User: The target is a Peptidase S26 domain-containing protein from Pseudomonadota.
Target sequence: MDSIVLARLPADAAALAAQRGYLPAHIPLLKRVGAVASQHVCIIAGQVRIDGVPMAVALSADRLGRPLPSWAHCRLLLEDELFLLSATNPASFDSRYFGPVSASVVIGVARPVWHGAQP
Starting binder: MSLKDLRDFLLNNEADLYLVELPDKYIFAAWSKKKNYDDLAVHFMMIVKSKKKAEEVLEFIEYLKKN

Structure prediction before any mutation:
Amino acid sequence: MDSIVLARLPADAAALAAQRGYLPAHIPLLKRVGAVASQHVCIIAGQVRIDGVPMAVALSADRLGRPLPSWAHCRLLLEDELFLLSATNPASFDSRYFGPVSASVVIGVARPVWHGAQP
Amino acid sequence: MSLKDLRDFLLNNEADLYLVELPDKYIFAAWSKKKNYDDLAVHFMMIVKSKKKAEEVLEFIEYLKKN
């Protein structure tokens, strides 16, 4: 799944991000949809697998050594759930730390219209 | 937000710009690629309410790609 969405963080995740200075409260994010309803998401020992495929690694601590939350479950996503990931930032604060999010946090689907630099 | 602000953001940052189309508005939003492991990307947002204005912004973006 390669769709990009404009979304708000869930309340608890947004509060933590603001407290730690990851981003100001209430700023929406652009994130990739890594998984949708009926897909299987499994996080064991920090390795994120989607439908059995390794997709990301969750860090145990942020740059300042503060513990990051973990979502250590294996299950199918529910009808209204999305799993948000950054494809390019291993330190991205996303669903690898706070788990699936409700589709209701999505403002809209984003399509690219400009790319600044090559990967 | 103006087209000048958009140009300045895109040319002064390593950013990807996205368009979100909603029933009543068009949102141009960017994710900055400037890395800080403890910071998420800084976002730029420009909201326009008409398809004509959104098409003008898209034409401006295509102009910037050529120049």
């Amino acid at each position: 799944m390669d769709s990009i969405v404009l979304a708000r963080l869930p309340a608890d995740a947004a509060a933590l991000a603001a407290q730690r200075g990851y981003l100001p409260a209430h700023i929406p994010l652009l994130k990739r949809v890594g998984a949708v309803a009926s897909q299987h998401v499994c996080i064991i020992a920090g390795q994120v697998r989607i439908d059995g495929v390794p997709m990301a690694v969750a860090l145990s601590a942020d740059r300042l050594g503060r513990p990051l939350p973990s979502w250590a479950h294996c299950r199918l996503l529910l009808e209204d759930e999305l799993f948000l990931l950054s494809a390019t930032n291993p330190a991205s604060f996303d669903s690898r730390y706070f788990g699936p999010v409700s589709a209701s946090v999505v403002i809209g689907v984003a399509r690219p219209v400009w790319h600044g630099a090559q990967p | 937000m103006s087209l000048k602000d958009l140009r300045d953001f895109l040319l002064n940052n390593e950013a990807d710009l996205y368009l979100v189309e909603l029933p009543d508005k068009y949102i141009f939003a960017a994710w900055s690629k400037k890395k800080n492991y403890d910071d998420l990307a800084v976002h730029f947002m420009m909201i326009v309410k008409s398809k004509k204005k959104a098409e003008e912004v898209l034409e401006f973006i295509e102009y910037l790609k050529k120049n």
The structures are computed predictions, and so are the effects of each swap, which come from scoring the modelled interface; nothing here is measured. Take L11M, L19E and I27F together: L11 is in the binder's first helix, L19 in its first strand, I27 in its second. What happens?

Reply: The design scores below the start, which stays the best so far. M11 still packs against the target's W114, as L11 did, and F27 adds I107 to I27's contact with L6. E19 keeps the backbone hydrogen bonds with R111 and gains a salt bridge to it, but binder E21 loses its own. The new acid may simply replace one charge pair with another, though three swaps together can't be separated.

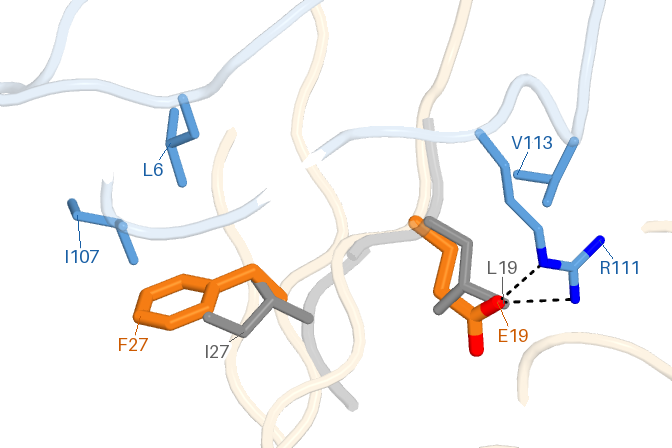
L19E and I27F near the target's L6, I107, R111 and V113, with old side chains in gray, new ones in orange and target residues in blue. Here and below, any dashes link polar atoms that lie close in one sampled model; the text counts only contacts that most of the models share.

User: What does L17A do, in the middle of the first strand?

Reply: Predicted affinity hardly moves, so the start remains the best design so far. L17 packs on the target's V113 and W114 while its backbone bonds to both. A17 loses the packing but keeps the backbone bonds. Nearby, A15 gains a backbone hydrogen bond to W114, and L19 no longer packs on R111. The retained backbone pairing may be what makes the smaller side chain tolerable.

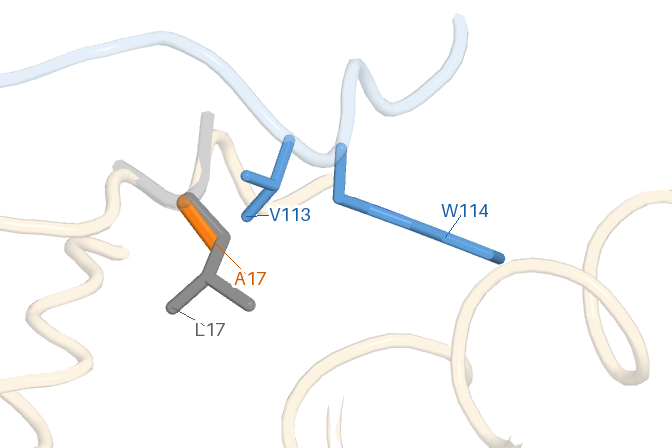
L17A beside the target's V113 and W114.

User: Next, A30Y in the second strand, N36Y in the loop after it and M45Y in the third strand, all at once?

Reply: This design is level with the best so far, and none of the three is kept. Y30 and Y36 make only slight contact with the target's L30 and R63, just as A30 and N36 did. M45 packs on P28, whereas Y45 has no lasting contact, and L17 loses its packing on W114. Added aromatic size seems to bring little where it finds no partner.

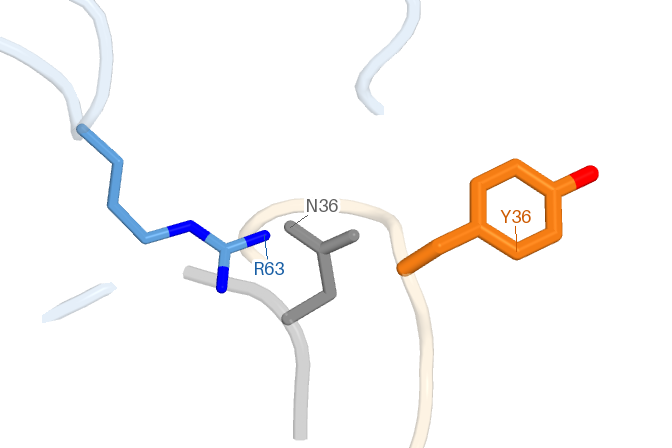
N36Y near the target's R63.

User: And D16H plus V20K plus M45I, the first two in strand one and the last in strand three?

Reply: It is predicted to bind worse, so the start is still the one to beat. D16's side chain hydrogen-bonds to H115 and to the backbone of G116; H16 only packs on H115. K20 keeps V20's contacts with L6, G108 and A110 but loses V109. I45 holds P28 and adds I27, while binder A29 and W31 also gain contacts. A charged lysine probably suits that largely nonpolar patch poorly, but the blame can't be assigned within the trio.

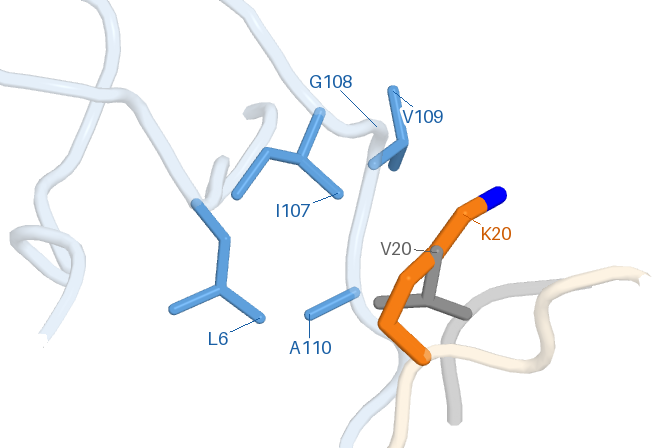
V20K near the target's L6, I107, G108, V109 and A110.

User: How about A30S alone, in the second strand?

Reply: No real change in the score, and A30 stays. Both alanine and serine only graze the target's L30. With so little contact at this position, a small polar side chain probably has little to gain or lose.

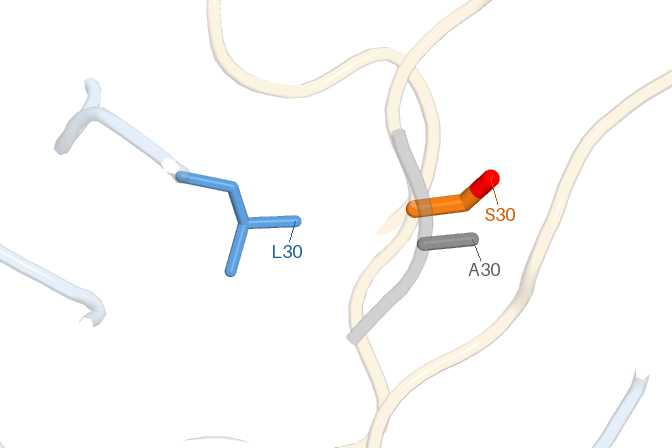
A30S near the target's L30.

User: One residue earlier, A29F?

Reply: Predicted binding is about as strong as before, so A29 is kept. A29 makes slight contact with the target's L30; F29 packs on L6, P28 and L30. Elsewhere, V20 loses its contact with V109. That loss may offset some of the gain, but the contacts don't settle why so much new packing earns so little.

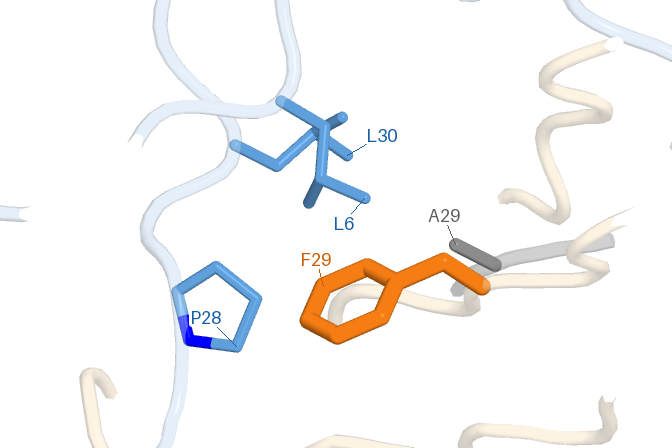
A29F near the target's L6, P28 and L30.

User: What about L40F, in the loop before the third strand?

Reply: The two designs are close to even, and L40 remains. It packs on the target's S92 and F93; F40 keeps both and reaches Y22 as well. Exchanging one nonpolar side chain for a larger one appears to leave the character of this contact much the same.

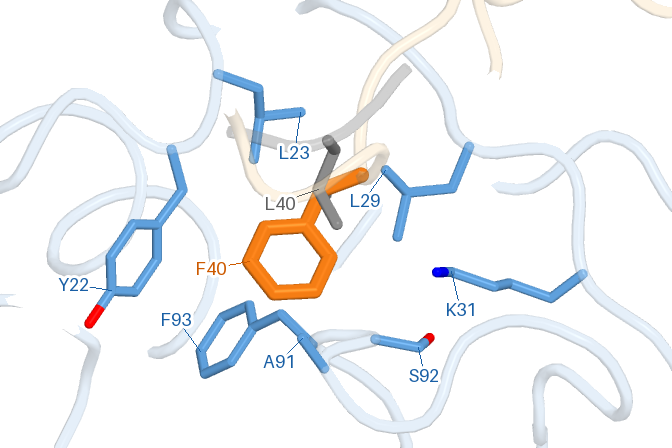
L40F among the target's Y22, L23, L29, K31, A91, S92 and F93.

User: And L22F, at the end of the first strand?

Reply: This one is inferior by the score, so L22 stays. Leucine and phenylalanine both pack on the target's I107, and binder V42 even gains contact with L29. The listed contacts don't explain the drop; the larger ring may simply fit less well.

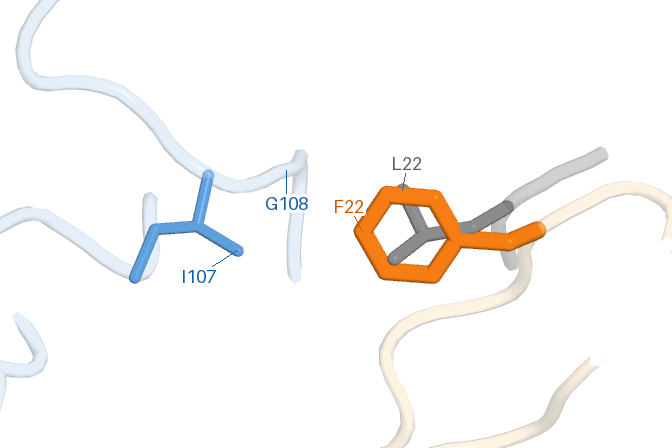
L22F near the target's I107 and G108.

User: Back in the loop, what does L40E do?

Reply: Predicted affinity rises, and E40 is carried forward in the new best design. L40's packing on S92 and F93 gives way to a salt bridge with the target's K31, a hydrogen bond to S86 and packing on S86, while the backbone now pairs with L30. Opposite charges offer a likely reason: glutamate can pair with K31, and leucine cannot.

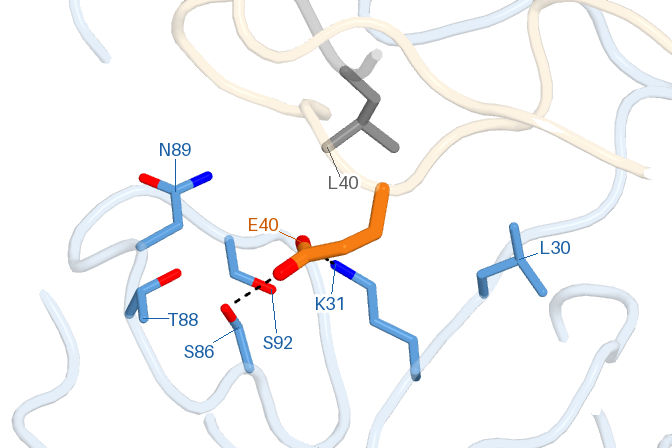
L40E near the target's L30, K31, S86, T88, N89 and S92, with the old binder laid onto the new pose.

User: With E40 in place, try A30I, W31Y and Y37I, the first two in strand two and the third in the following loop.

Reply: The score falls, leaving the E40 design as the best so far. I30 loses A30's slight contact with the target's L30, while Y31 still packs there as W31 did. Y37 packs on Y22; I37 moves to A91, F93 and Y97. D16 gains packing on H115, but V42 loses P28. These mixed changes don't show which swap is responsible.

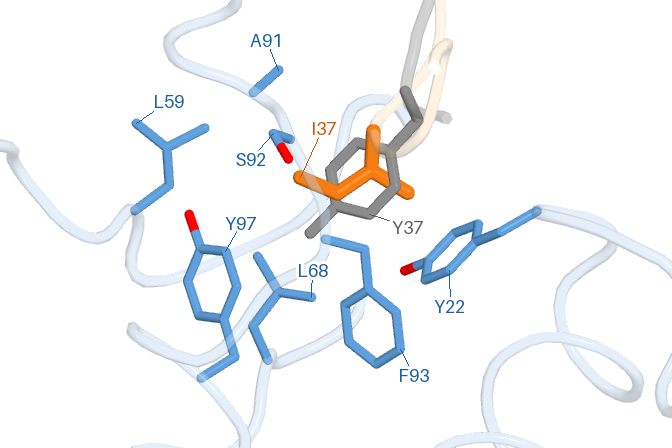
Y37I among the target's Y22, L59, L68, A91, S92, F93 and Y97.

User: What about L19F, in the first strand?

Reply: It scores about level, so L19 stays. Both residues keep the backbone hydrogen bonds with the target's R111, but packing shifts from R111 to V113. E21 also loses its salt bridge with R111. The nonpolar ring finding V113 may make up for some of that.

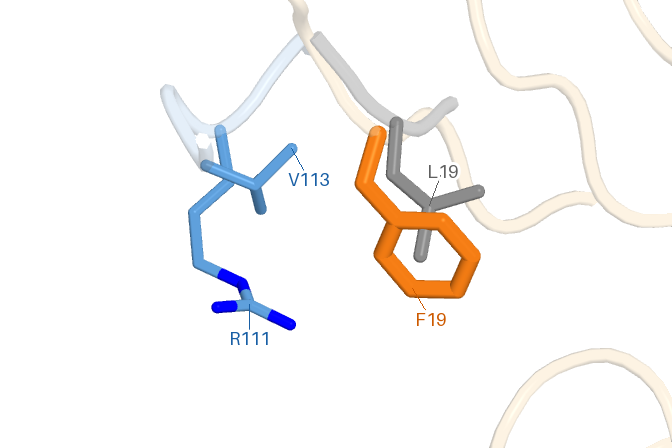
L19F near the target's R111 and V113.

User: How does L17A fare now that E40 is present?

Reply: This time it scores above the best design so far, and A17 joins E40. Again the side chain's packing on the target's V113 and W114 disappears, both backbone partners remain, and A15 gains a backbone hydrogen bond to W114. M45 loses P28. A small residue seems to suit this strand, but the contacts don't explain why the gain appears only alongside E40.

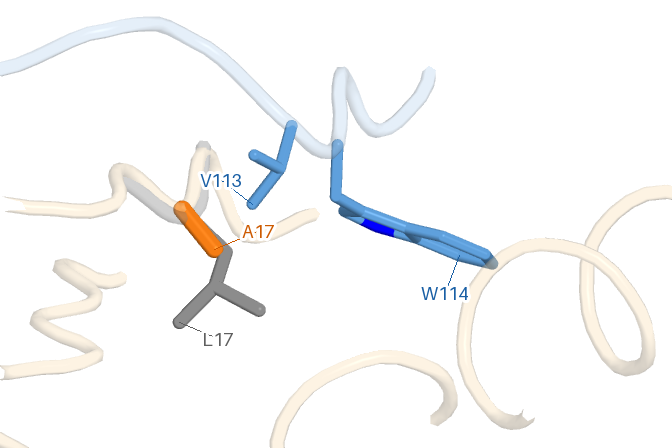
L17A beside the target's V113 and W114, in the design carrying E40.

User: Now D16S, V20E and E21V together, all in that strand?

Reply: Predicted binding is far weaker, and all three are dropped. S16 trades D16's hydrogen bond to the backbone of G116 for one to A117's, and packs on G116. E20 keeps L6 and G108, adds I107 and bonds to G108's backbone, but loses V109 and A110. V21 gives up E21's salt bridge with R111. A15 loses its backbone pairing with G116, and I27 loses L6; gains by W31, Y37 and E40 don't rescue the score. Charge on a nonpolar patch and a lost charge pair are both plausible causes, but they can't be separated.

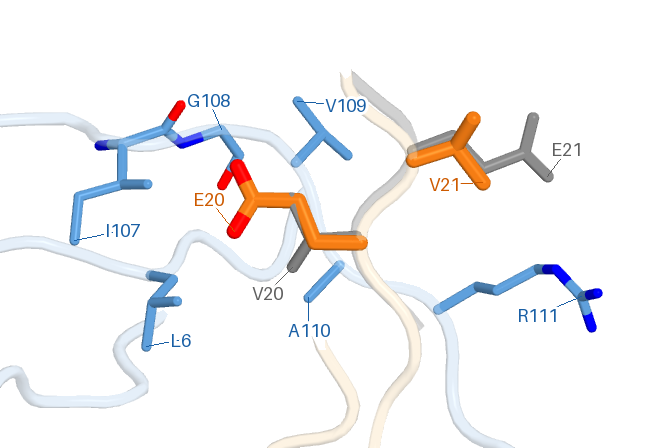
V20E and E21V near the target's L6, I107, G108, V109, A110 and R111.

User: D16Y by itself?

Reply: Little separates it from the best design so far, so D16 is retained. The aspartate hydrogen-bonds to the backbone of the target's G116; Y16 packs on H115 instead. W31 gains L30 and Y37 gains Y22, while A15's backbone bond to W114 and I61's packing on W114 are lost. Aromatic contact with H115 may roughly compensate for the lost polar one.

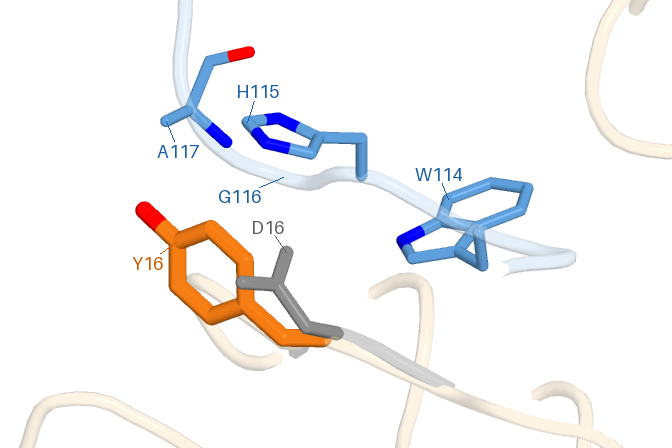
D16Y near the target's W114, H115, G116 and A117.

User: Position 17 again: A17V?

Reply: Predicted to bind worse, so A17 stays. V17 keeps the backbone hydrogen bonds and packs on the target's V113 and W114, which A17 does not. Yet L11, in the first helix, loses W114. The extra size may cost more than its own packing returns.

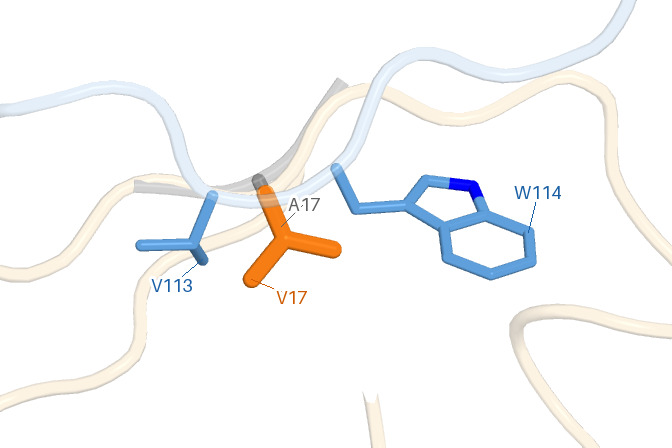
A17V beside the target's V113 and W114.

User: And A17K?

Reply: The score drops sharply, and alanine remains. K17 keeps its backbone bonding with the target's V113 but loses it with W114. L10 and L11 lose their packing on W114, and A15 its backbone bond there. A long, charged side chain is probably a poor match for this nonpolar surface.

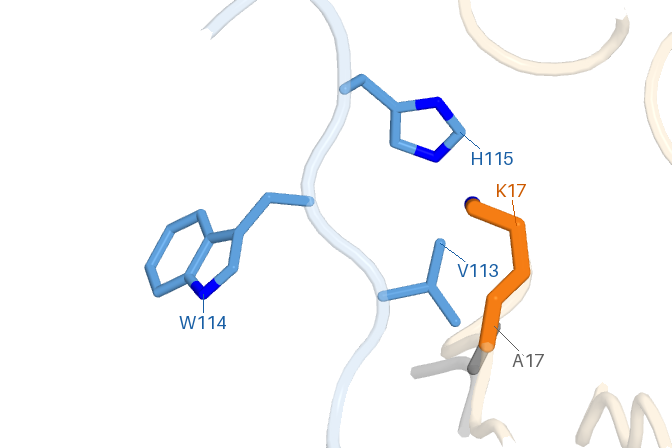
A17K near the target's V113, W114 and H115.

User: Consider E14D just before the first strand, W31Y in the second and H43Y in the third, together.

Reply: The trio is superior by the score, and D14, Y31 and Y43 all enter the new best design. D14 only skims G116, A117 and P119, where E14 packed on the target's A117, Q118 and P119. Y31 packs on L30, which W31 hardly met; Y43 packs on P24, where H43 had no lasting contact. V42 also gains L6. The two tyrosines' new packing may help, but no single swap can claim the gain.

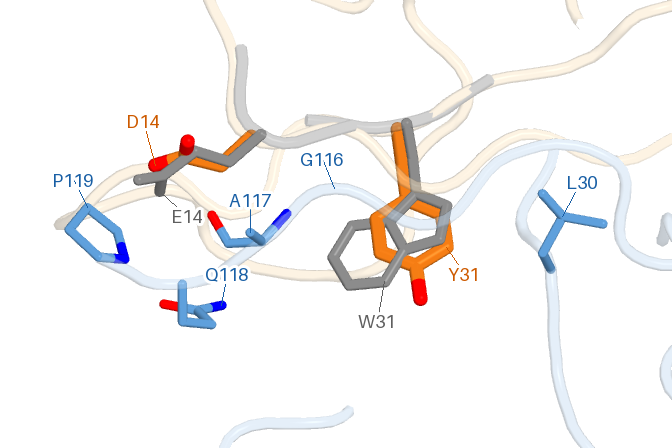
E14D and W31Y near the target's L30, G116, A117, Q118 and P119.

User: What does L10A do, in the first helix?

Reply: It ranks below the best design so far, so L10 stays. Both side chains pack on the target's W114, but alanine offers less nonpolar surface, which probably weakens the predicted contact.

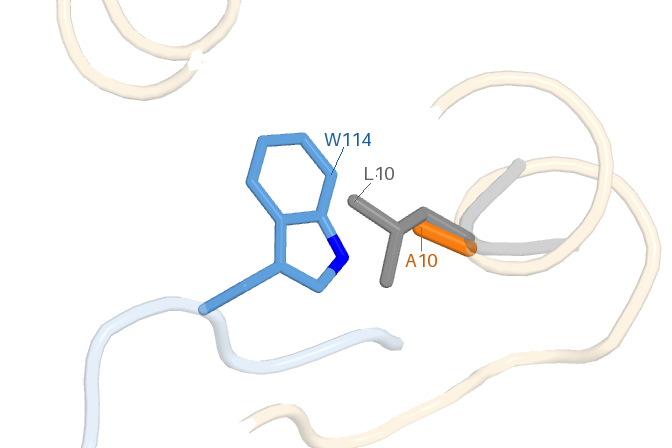
L10A near the target's W114.

User: And D16N?

Reply: The score barely shifts, and D16 is kept. N16 still packs on the target's H115 and hydrogen-bonds to the backbone of G116, but loses the side-chain bond to H115. D39 also loses packing on L29. The similar size and polarity of asparagine may explain why so little changes.

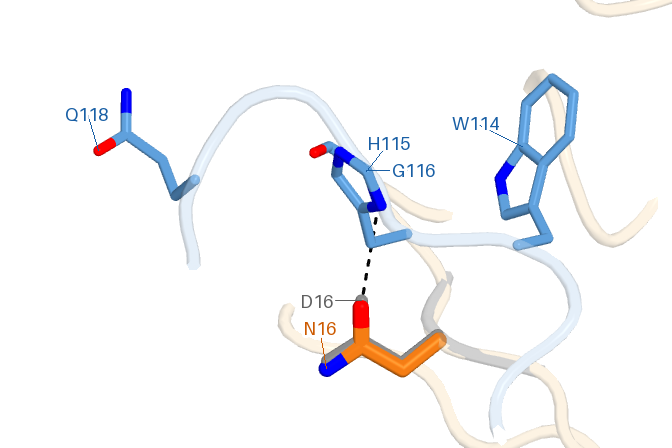
D16N near the target's W114, H115, G116 and Q118.

User: Which design ends up best overall, and what does this target want from a binder?

Reply: The best is the start plus L40E + L17A + E14D + W31Y + H43Y, which scores far above the start.
Final binder: MSLKDLRDFLLNNDADAYLVELPDKYIFAAYSKKKNYDDEAVYFMMIVKSKKKAEEVLEFIEYLKKN

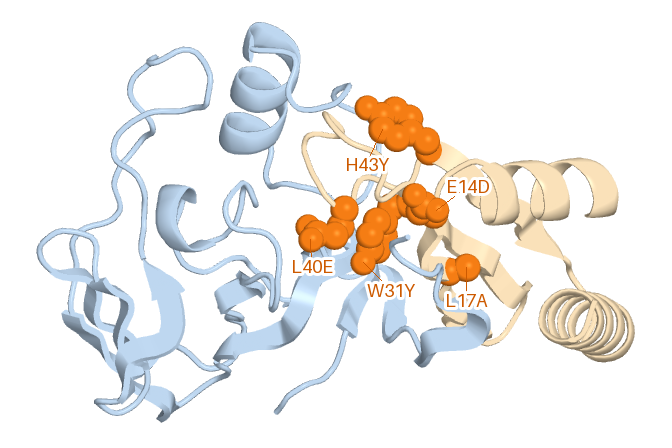
The whole final complex, with the target in pale blue, the binder in pale orange and the side chains that differ from the start as orange spheres.

The predictions favor a first strand whose backbone pairs with the target's R111, V113, W114 and G116. Position 17 wants a small side chain: alanine matches or beats leucine depending on the rest of the design, valine does worse and lysine much worse. Position 22 favors leucine over phenylalanine, and position 10 favors leucine over alanine against W114.

At position 40, glutamate is the clearest gain, facing K31 and S86; leucine and phenylalanine score alike there. Position 16 is forgiving, with aspartate, asparagine and tyrosine about equal.

Other lessons are less certain. V20 sits on a mostly nonpolar patch, and lysine and glutamate there appear only in combinations that score worse, so charge is best avoided. E21's salt bridge with R111 looks worth keeping, though L19F loses it at little cost. Y31 appears in one better trio and one worse, so its value depends on context or on its companions. Y43 against P24 is promising but never tested alone. More contact is not a goal in itself: A29F adds plenty, and its score hardly moves.